Designing a minibinder against a Bacillota (2Fe-2S) ferredoxin domain-containing protein

Target sequence: MLVIKVCVGSSCHLRGAYGVINKIKDLLAKKELEGKVKLEACFCQNNCHEAVNITVGDEVVSGVTPDNVVQRLAVYLQEIE

Starting binder sequence: HHSYSYYLREMRRFVRRVRRKIRRKGGPELFRELEEKVRIVEQGGEEAIKDFIIELILILLIVSDGNEEDEELLEELEEMLEEMMSQ

Predicted structure:
């Protein structure tokens, strides 16, 4: 079970984070990975000005946007497809 | 249109509903972090409440499985945010 945590800190831009979350959910559904990947929220202490911080397993992935999230996750999801 | 005490009361009601969802589906870390955040928000005034409603929306979006109860809660949170932004 791979865990992806999305930062929802107070400085996160709603539209950006909303887009990132929706694209992750769509990607997991399209690849039929909903049983292998768990999406969780966290209150990280890093600020999210224009981009979102996520954690994939034990690895921090910063600077995630709706435009790059599918590409940024591809390497992790290839290992479990 | 509404007082600070009204927004504070509604925020607390929303928190209880989100915490119940997290308890069933989330981890203990998120539950604990939410409790601490509430204490900070209660001292931060109306702007802190507005920011926290945004965070609750994101949390619910992440943990929701798309059922009717979750959709209704999300709509209620979005309506409150709109109301607060219009003041």
């Amino acid at each position: 079970m791979l865990v992806i945590k999305v930062c929802v800190g107070s400085s996160c831009h709603l539209r950006g984070a909303y887009g990132v979350i929706n694209k992750i959910k769509d990607l997991l559904a399209k690849k039929e990975l909903e049983g292998k990947v768990k999406l969780e929220a966290c209150f990280c202490q890093n600020n999210c000005h224009e981009a979102v911080n996520i954690t994939v397993g034990d690895e921090v992935v910063s600077g995630v946007t709706p435009d790059n999230v599918v590409q940024r996750l591809a390497v992790y999801l290839q290992e479990i497809e | 249109h509404h007082s600070y005490s009204y927004y504070l009361r509604e925020m607390r009601r929303f928190v209880r509903r989100v915490r119940r969802k997290i308890r069933r589906k989330g981890g203990p870390e998120l539950f604990r972090e939410l409790e601490e955040k509430v204490r900070i928000v209660e001292q931060g005034g109306e702007e802190a409440i507005k920011d926290f409603i945004i965070e609750l929306i994101l949390i619910l979006l992440i943990v929701s499985d798309g059922n009717e109860e979750d959709e209704e809660l999300l709509e209620e949170l979005e309506e409150m945010l709109e109301e607060m932004m219009s003041q």

The target site combines strand residues (Lys5, Val6 and Lys38 to Cys42), loop residues (Val8 to Ser10 and Phe43) and a helical face (Leu14, Ala17, Tyr18, Ile21 and Lys25). The 87-residue binder meets it mainly through its second and third helices, and the starting design is the first running best. All structures and effects here are computed, not measured, and rest on a model's assessment of the predicted interface.

1. What happens to predicted binding in the K37Y, I62E mutant? It likely drops sharply. No reliable pose emerges. Binder Lys37, in helix 2, only grazes target Phe43, whereas Ile62, in helix 3, nestles among target Val6, Ile21, Leu39, Glu40 and Ala41. Burying a charge in that largely nonpolar patch is the likelier cause, though the changes are not tested separately.

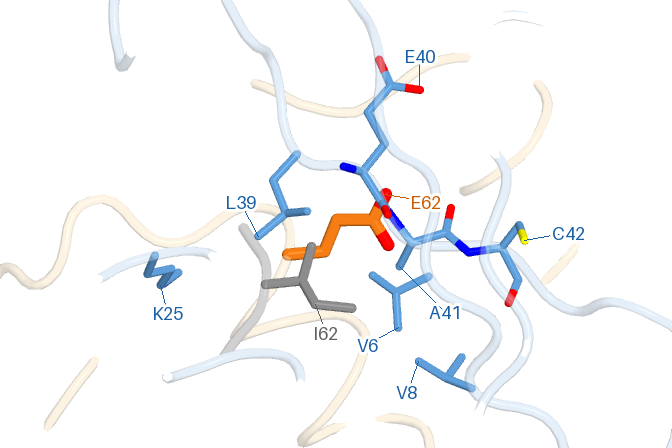
I62E laid onto the earlier pose near target Val6, Leu39 and Ala41, with the old side chain gray, the new one orange and target residues blue. The close-ups each come from a single predicted structure, whose polar contacts are dashed; the description keeps to bonds found in a majority of the models.

2. For predicted binding, is the L58F, I62P mutant an upgrade or a downgrade? A large downgrade. The model cannot place the binder with confidence. Binder Leu58, in helix 3, normally rests against target Val8, Leu14, Ala17 and Ile21. Phenylalanine may crowd that spot, while proline both removes the Ile62 side chain and may distort the helix.

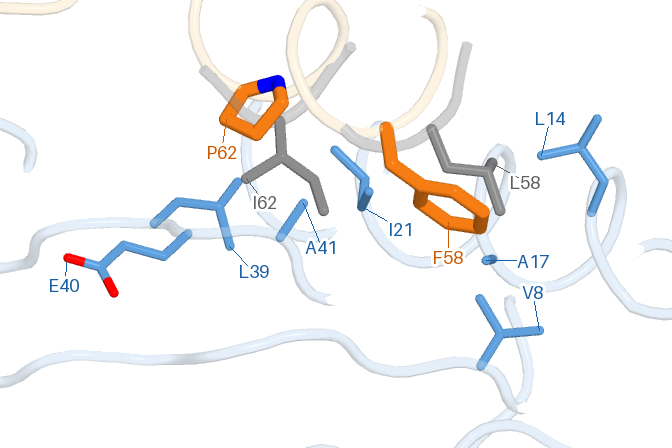
L58F and I62P with target Val8, Leu14, Ala17, Ile21 and Leu39 to Ala41.

3. Is L58F with E78Q predicted to be beneficial, detrimental or neutral? Detrimental. Binder Phe58 keeps target Val8, Ala17 and Ile21 but trades Leu14 for Tyr18, so the ring may fit less well than leucine. In binder helix 4, Gln78 loses the faint touch Glu78 has with Tyr18. A pose survives with Phe58 here, which points to proline as the larger problem in the previous mutant.

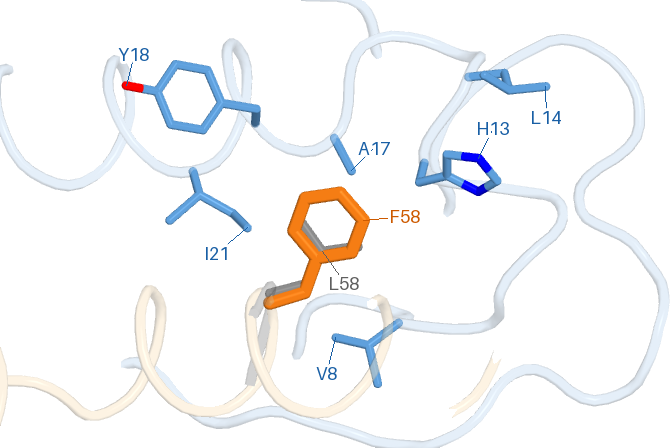
L58F among target Val8, Leu14, Ala17, Tyr18 and Ile21.

4. What does the model expect of binding in the S64A, E78R mutant? It likely stays put. Binder Arg78 gains a hydrogen bond to target Tyr18, while Ala64, in the loop after helix 3, loses the backbone hydrogen bond between Ser64 and target Lys25. Binder Leu58 picks up Tyr18, but Glu55 and Ile62 loosen their hold on target Ser10 and Val6, respectively. The gains and losses may cancel.

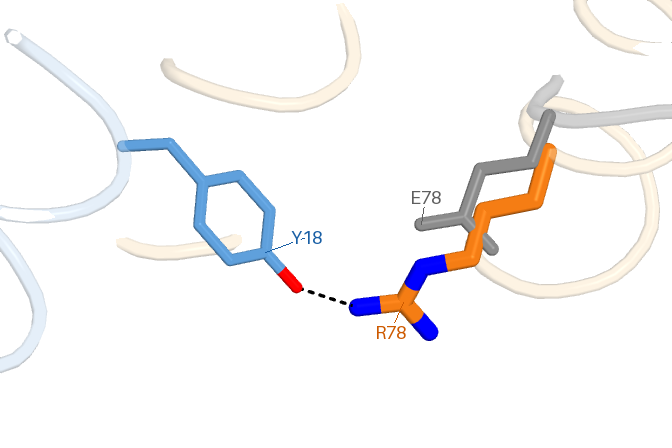
E78R beside target Tyr18.

5. Is the E33L, L58W mutant a predicted upgrade or downgrade? Neither; a sideways move. Binder Leu33, in helix 2, lies against target Phe43 just as glutamate does. Trp58 gives up target Ile21 but reaches Val6, Cys7, His13 and Val52, and hydrogen-bonds to the backbone of Gly9 and Ser10. Meanwhile binder Glu55 loses its bond to Ser10 and Ile59 leaves Val8. A large ring can evidently fit, but its wider reach brings this pair no net gain.

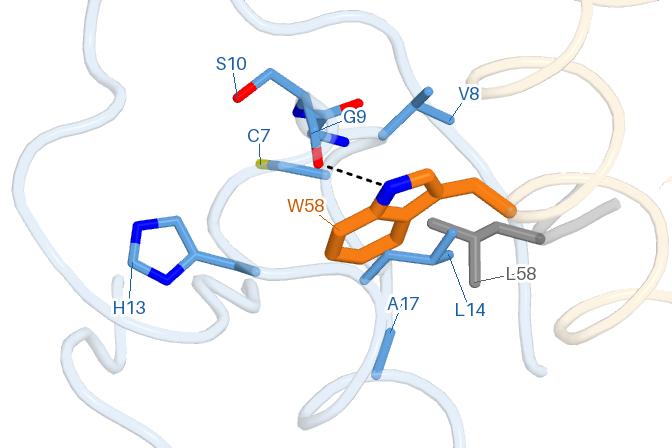
L58W with target Cys7 to Ser10, His13, Leu14 and Ala17.

6. Choose one predicted effect for G27M with E55Q: beneficial, detrimental or neutral. Beneficial. Binder Gly27, in the loop after helix 1, has no lasting target contact, whereas methionine lies along target Lys38 and Glu40. In helix 3, Gln55 replaces glutamate's hydrogen bond to the Ser10 backbone with bonds to the Val8 and Gly9 backbone, and stays against Phe43. An uncharged amide that can both donate and accept hydrogen bonds may suit this target loop. Either change could be responsible, and both carry forward in the new running best.

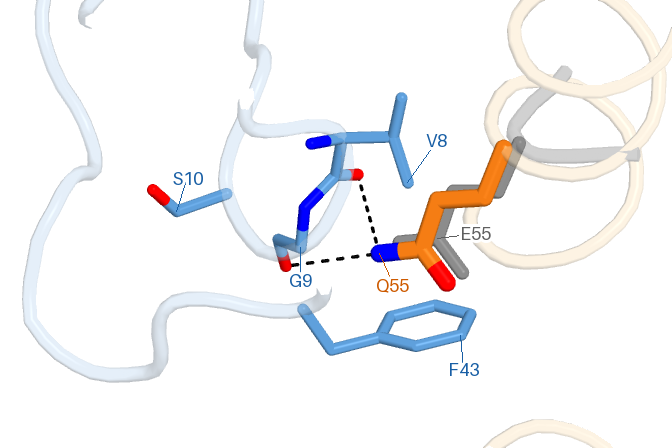
E55Q beside target Val8, Gly9, Ser10 and Phe43.

7. What happens to predicted binding with L58Q and I59F? It likely falls a long way. Binder Gln58 hydrogen-bonds to the target Gly9 backbone but abandons Leu14 and Ile21. Next door, Ile59 sits firmly on target Val8 and Phe43, while phenylalanine only brushes them. Binder helix 2 also loses contacts, including the Glu29 salt bridge to target Lys5. New hydrogen bonds seem a poor exchange for close nonpolar packing here.

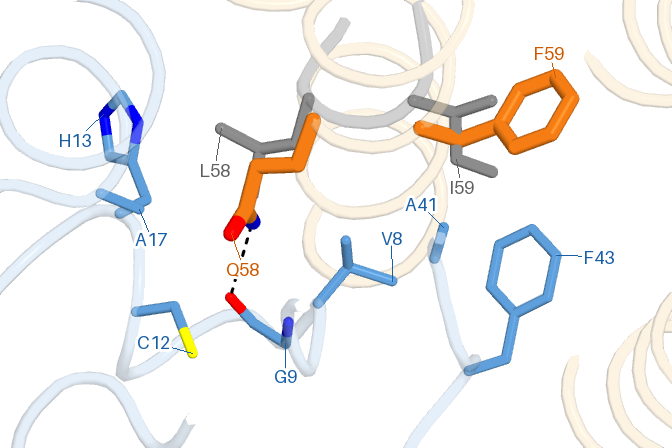
L58Q and I59F with target Val8, Gly9, Ala17, Ala41 and Phe43.

8. Does the model rate the G26L, M27L mutant an upgrade or a downgrade? A downgrade. The backbone hydrogen bond between binder Gly26 and target Lys38 disappears, and Leu27 keeps target Glu40 but not Lys38. Binder Ser64 also loses its bond to target Lys25. Glycine may allow a loop shape that leucine resists, although the shorter reach at position 27 could matter too.

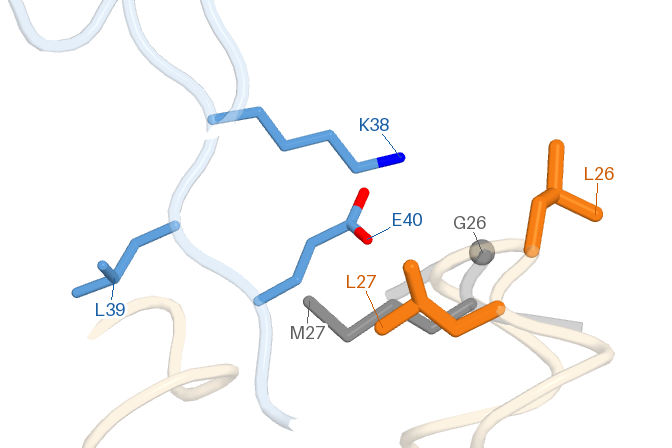
G26L and M27L beside target Lys38, Leu39 and Glu40.

9. Would M27F with L61D be beneficial, detrimental or neutral in the prediction? Detrimental. Binder Phe27 preserves methionine's contacts with target Lys38 and Glu40. Asp61, in helix 3, forms a salt bridge with target Lys25 but surrenders leucine's packing on Tyr18 and Ile21, and nearby binder Ile62 and Ser64 lose contacts as well. An exposed salt bridge probably cannot repay the loss of that nonpolar cover.

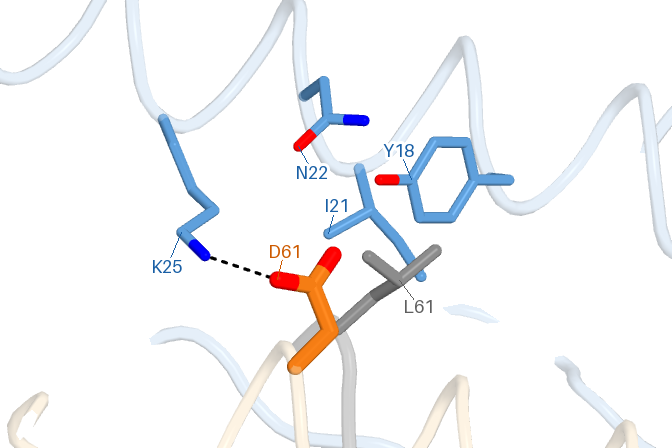
L61D with target Tyr18, Ile21, Asn22 and Lys25.

10. How does predicted binding respond to L30Y and I59T? It likely holds about level. The pose shifts, however. In binder helix 2, Tyr30 trades leucine's packing on target Ala41 and Phe43 for a hydrogen bond to the Leu39 backbone, and Thr59 loses steady contact. Binder Asp51 and Ile54 take over Phe43 from Glu33 and Leu34, leaving Glu33 near the like-charged target Glu40. Covering Phe43 another way may be what compensates.

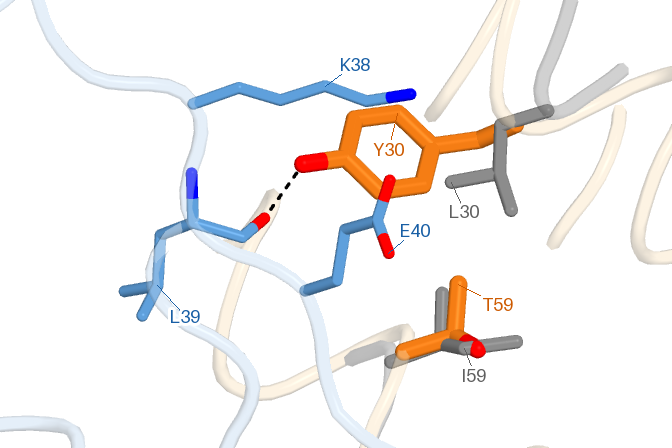
L30Y and I59T, with the old binder laid onto the new pose and target Lys38 to Glu40 shown.

11. For modelled binding, is the E29W, L61I mutant an upgrade or a downgrade? A downgrade. Binder Trp29, in helix 2, leans on target Glu40 in place of glutamate's salt bridge to Lys5. Ile61 keeps leucine's contacts, but binder Ile57 and Glu78 both lose target Tyr18. The missing charge pair or a subtly different fit of the branched isoleucine could be responsible.

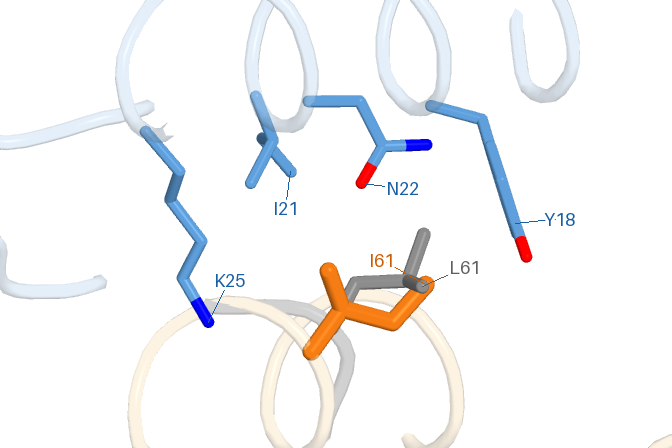
L61I with target Tyr18, Ile21, Asn22 and Lys25.

12. Choose one predicted effect for K25E with E78D: beneficial, detrimental or neutral. Neutral. Binder position 25, at the end of helix 1, only skims target Lys38 with either charge. The shorter Asp78 loses the hydrogen bond that Glu78 makes to target Tyr18 in the running best. Both binder positions appear to be peripheral.

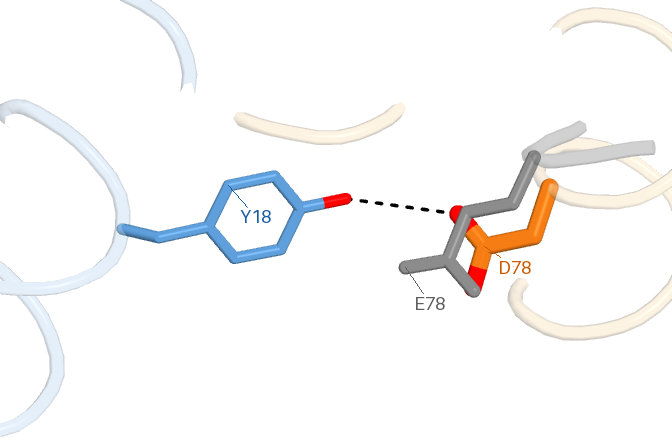
E78D beside target Tyr18.

13. What happens to predicted binding in the I54V, I59V mutant? It likely changes little. Both changes trim a carbon from a branched, nonpolar side chain in binder helix 3. Val59 still meets target Val8 and Phe43, and Val54 settles against Ser11 and Leu14, where isoleucine has only a light touch on Leu14. Binder Gln55 loses its bond to Val8, perhaps offset by new contacts from Glu33 and Phe52 to target Phe43.

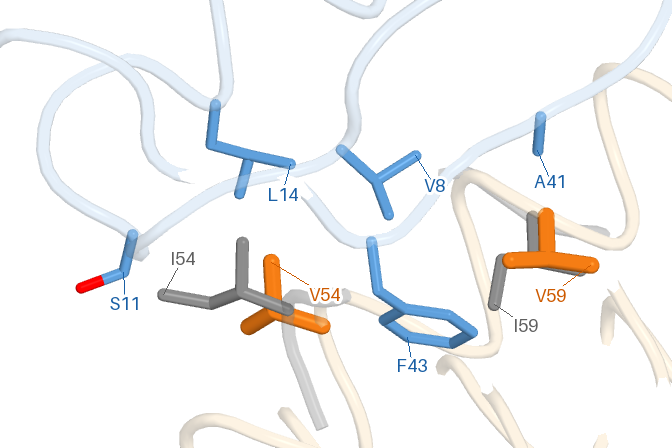
I54V and I59V with target Val8, Ser11, Leu14, Ala41 and Phe43.

14. Is the I57V, I62D mutant expected to be an upgrade or a downgrade for binding? A severe downgrade. No dependable pose is found. Shortening binder Ile57, which rests on target Tyr18, is chemically mild. Asp62 instead brings a charge to the patch around target Val6, Ile21 and Leu39. The resemblance to the I62E mutant makes position 62 the main suspect.

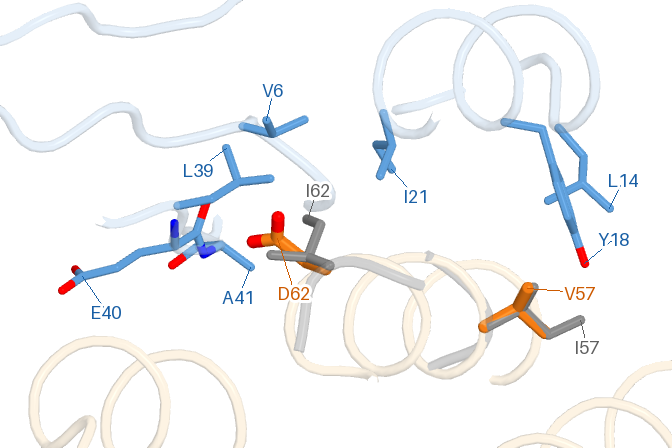
I57V and I62D laid onto the earlier pose, with target Val6, Tyr18, Ile21 and Leu39.

15. Is K25D with Q55S predicted to be beneficial, detrimental or neutral? Neutral. Binder Asp25 drifts out of contact with target Lys38. Ser55 loses glutamine's hydrogen bond to target Gly9 but keeps the one to the Val8 backbone and still touches Phe43, which binder Phe52 now joins. A small polar side chain seems sufficient at position 55.

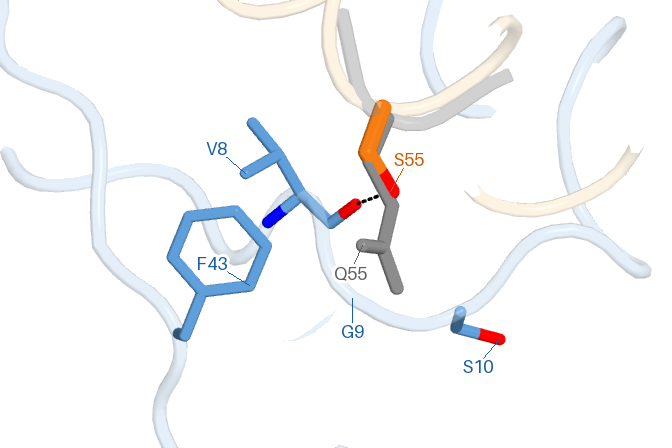
Q55S beside target Val8, Gly9, Ser10 and Phe43.

16. What does the model expect of binding in the K25V, L30F mutant? It likely goes up. Binder Phe30 retains leucine's contacts with target Ala41 and Phe43 and adds Cys42. Binder Met27 now reaches Ala41, and Glu33 hydrogen-bonds to the Phe43 backbone. Val25 only grazes target Lys38, like lysine, so the broad ring at position 30 is the more plausible source, though it is not tested alone. This mutant becomes the running best, carrying both changes forward.

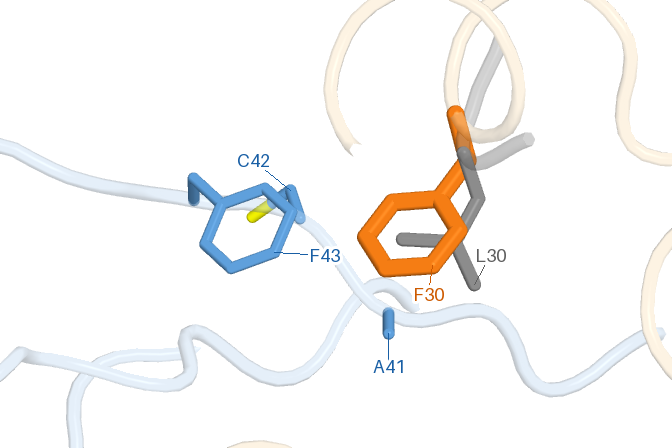
L30F against target Ala41, Cys42 and Phe43.

17. For predicted binding, is the F30T, E33Q mutant an upgrade or a downgrade? A downgrade. Binder Gln33 keeps glutamate's packing and hydrogen bond with target Phe43. Thr30 gains a hydrogen bond to the target Ala41 backbone but no longer reaches Cys42 or Phe43. Losing the ring's coverage is the likely cost.

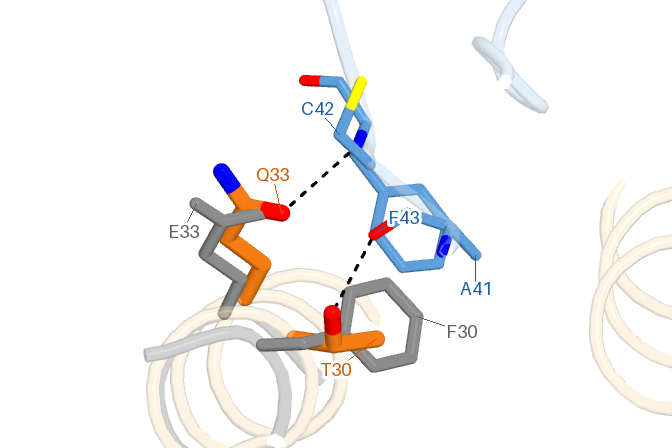
F30T and E33Q with target Ala41, Cys42 and Phe43.

The best design overall is mutant 16, which carries K25V, G27M, L30F and E55Q. It is predicted to bind far better than the starting design, and its interface is modelled with confidence.

Final binder sequence: HHSYSYYLREMRRFVRRVRRKIRRVGMPEFFRELEEKVRIVEQGGEEAIKDFIIQLILILLIVSDGNEEDEELLEELEEMLEEMMSQ

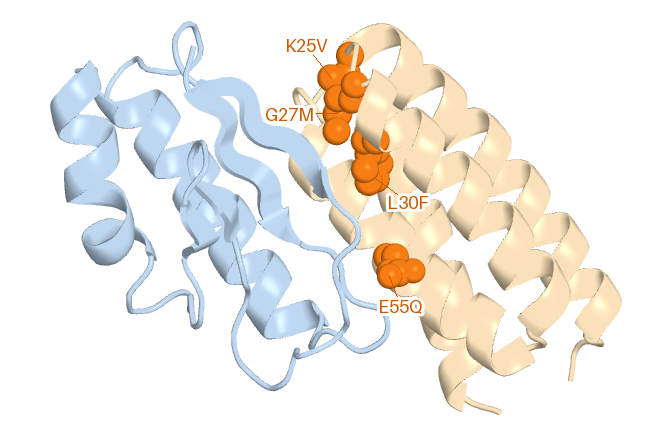
The final complex, with the target pale blue, the binder pale orange and side chains that differ from the start as orange spheres.

For this target, the predictions favor a nonpolar core on binder helix 3: Ile62 against target Val6, Ile21 and Leu39 to Ala41; Leu58 against Val8, Leu14 and Ala17; Leu61 against Tyr18 and Ile21; and isoleucine or valine at 59 against Val8 and Phe43. Tryptophan is tolerated at 58. Around this core, they favor binder Phe30 over target Ala41 to Phe43, supported by Glu33, Leu34 and Lys37, and a flexible Gly26 followed by Met27 along the target's Lys38 to Ala41 strand. Binder position 55 suits an uncharged polar residue that can hydrogen-bond to the target Val8 backbone, while binder positions 25 and 78 appear forgiving.

Because every mutant pairs two changes, individual preferences remain inferences. The predictions argue most strongly against an acidic residue or proline at binder position 62. They also discourage a bulky residue at 26, and giving up nonpolar packing for a polar contact, as with Gln58, Asp61 or Thr30.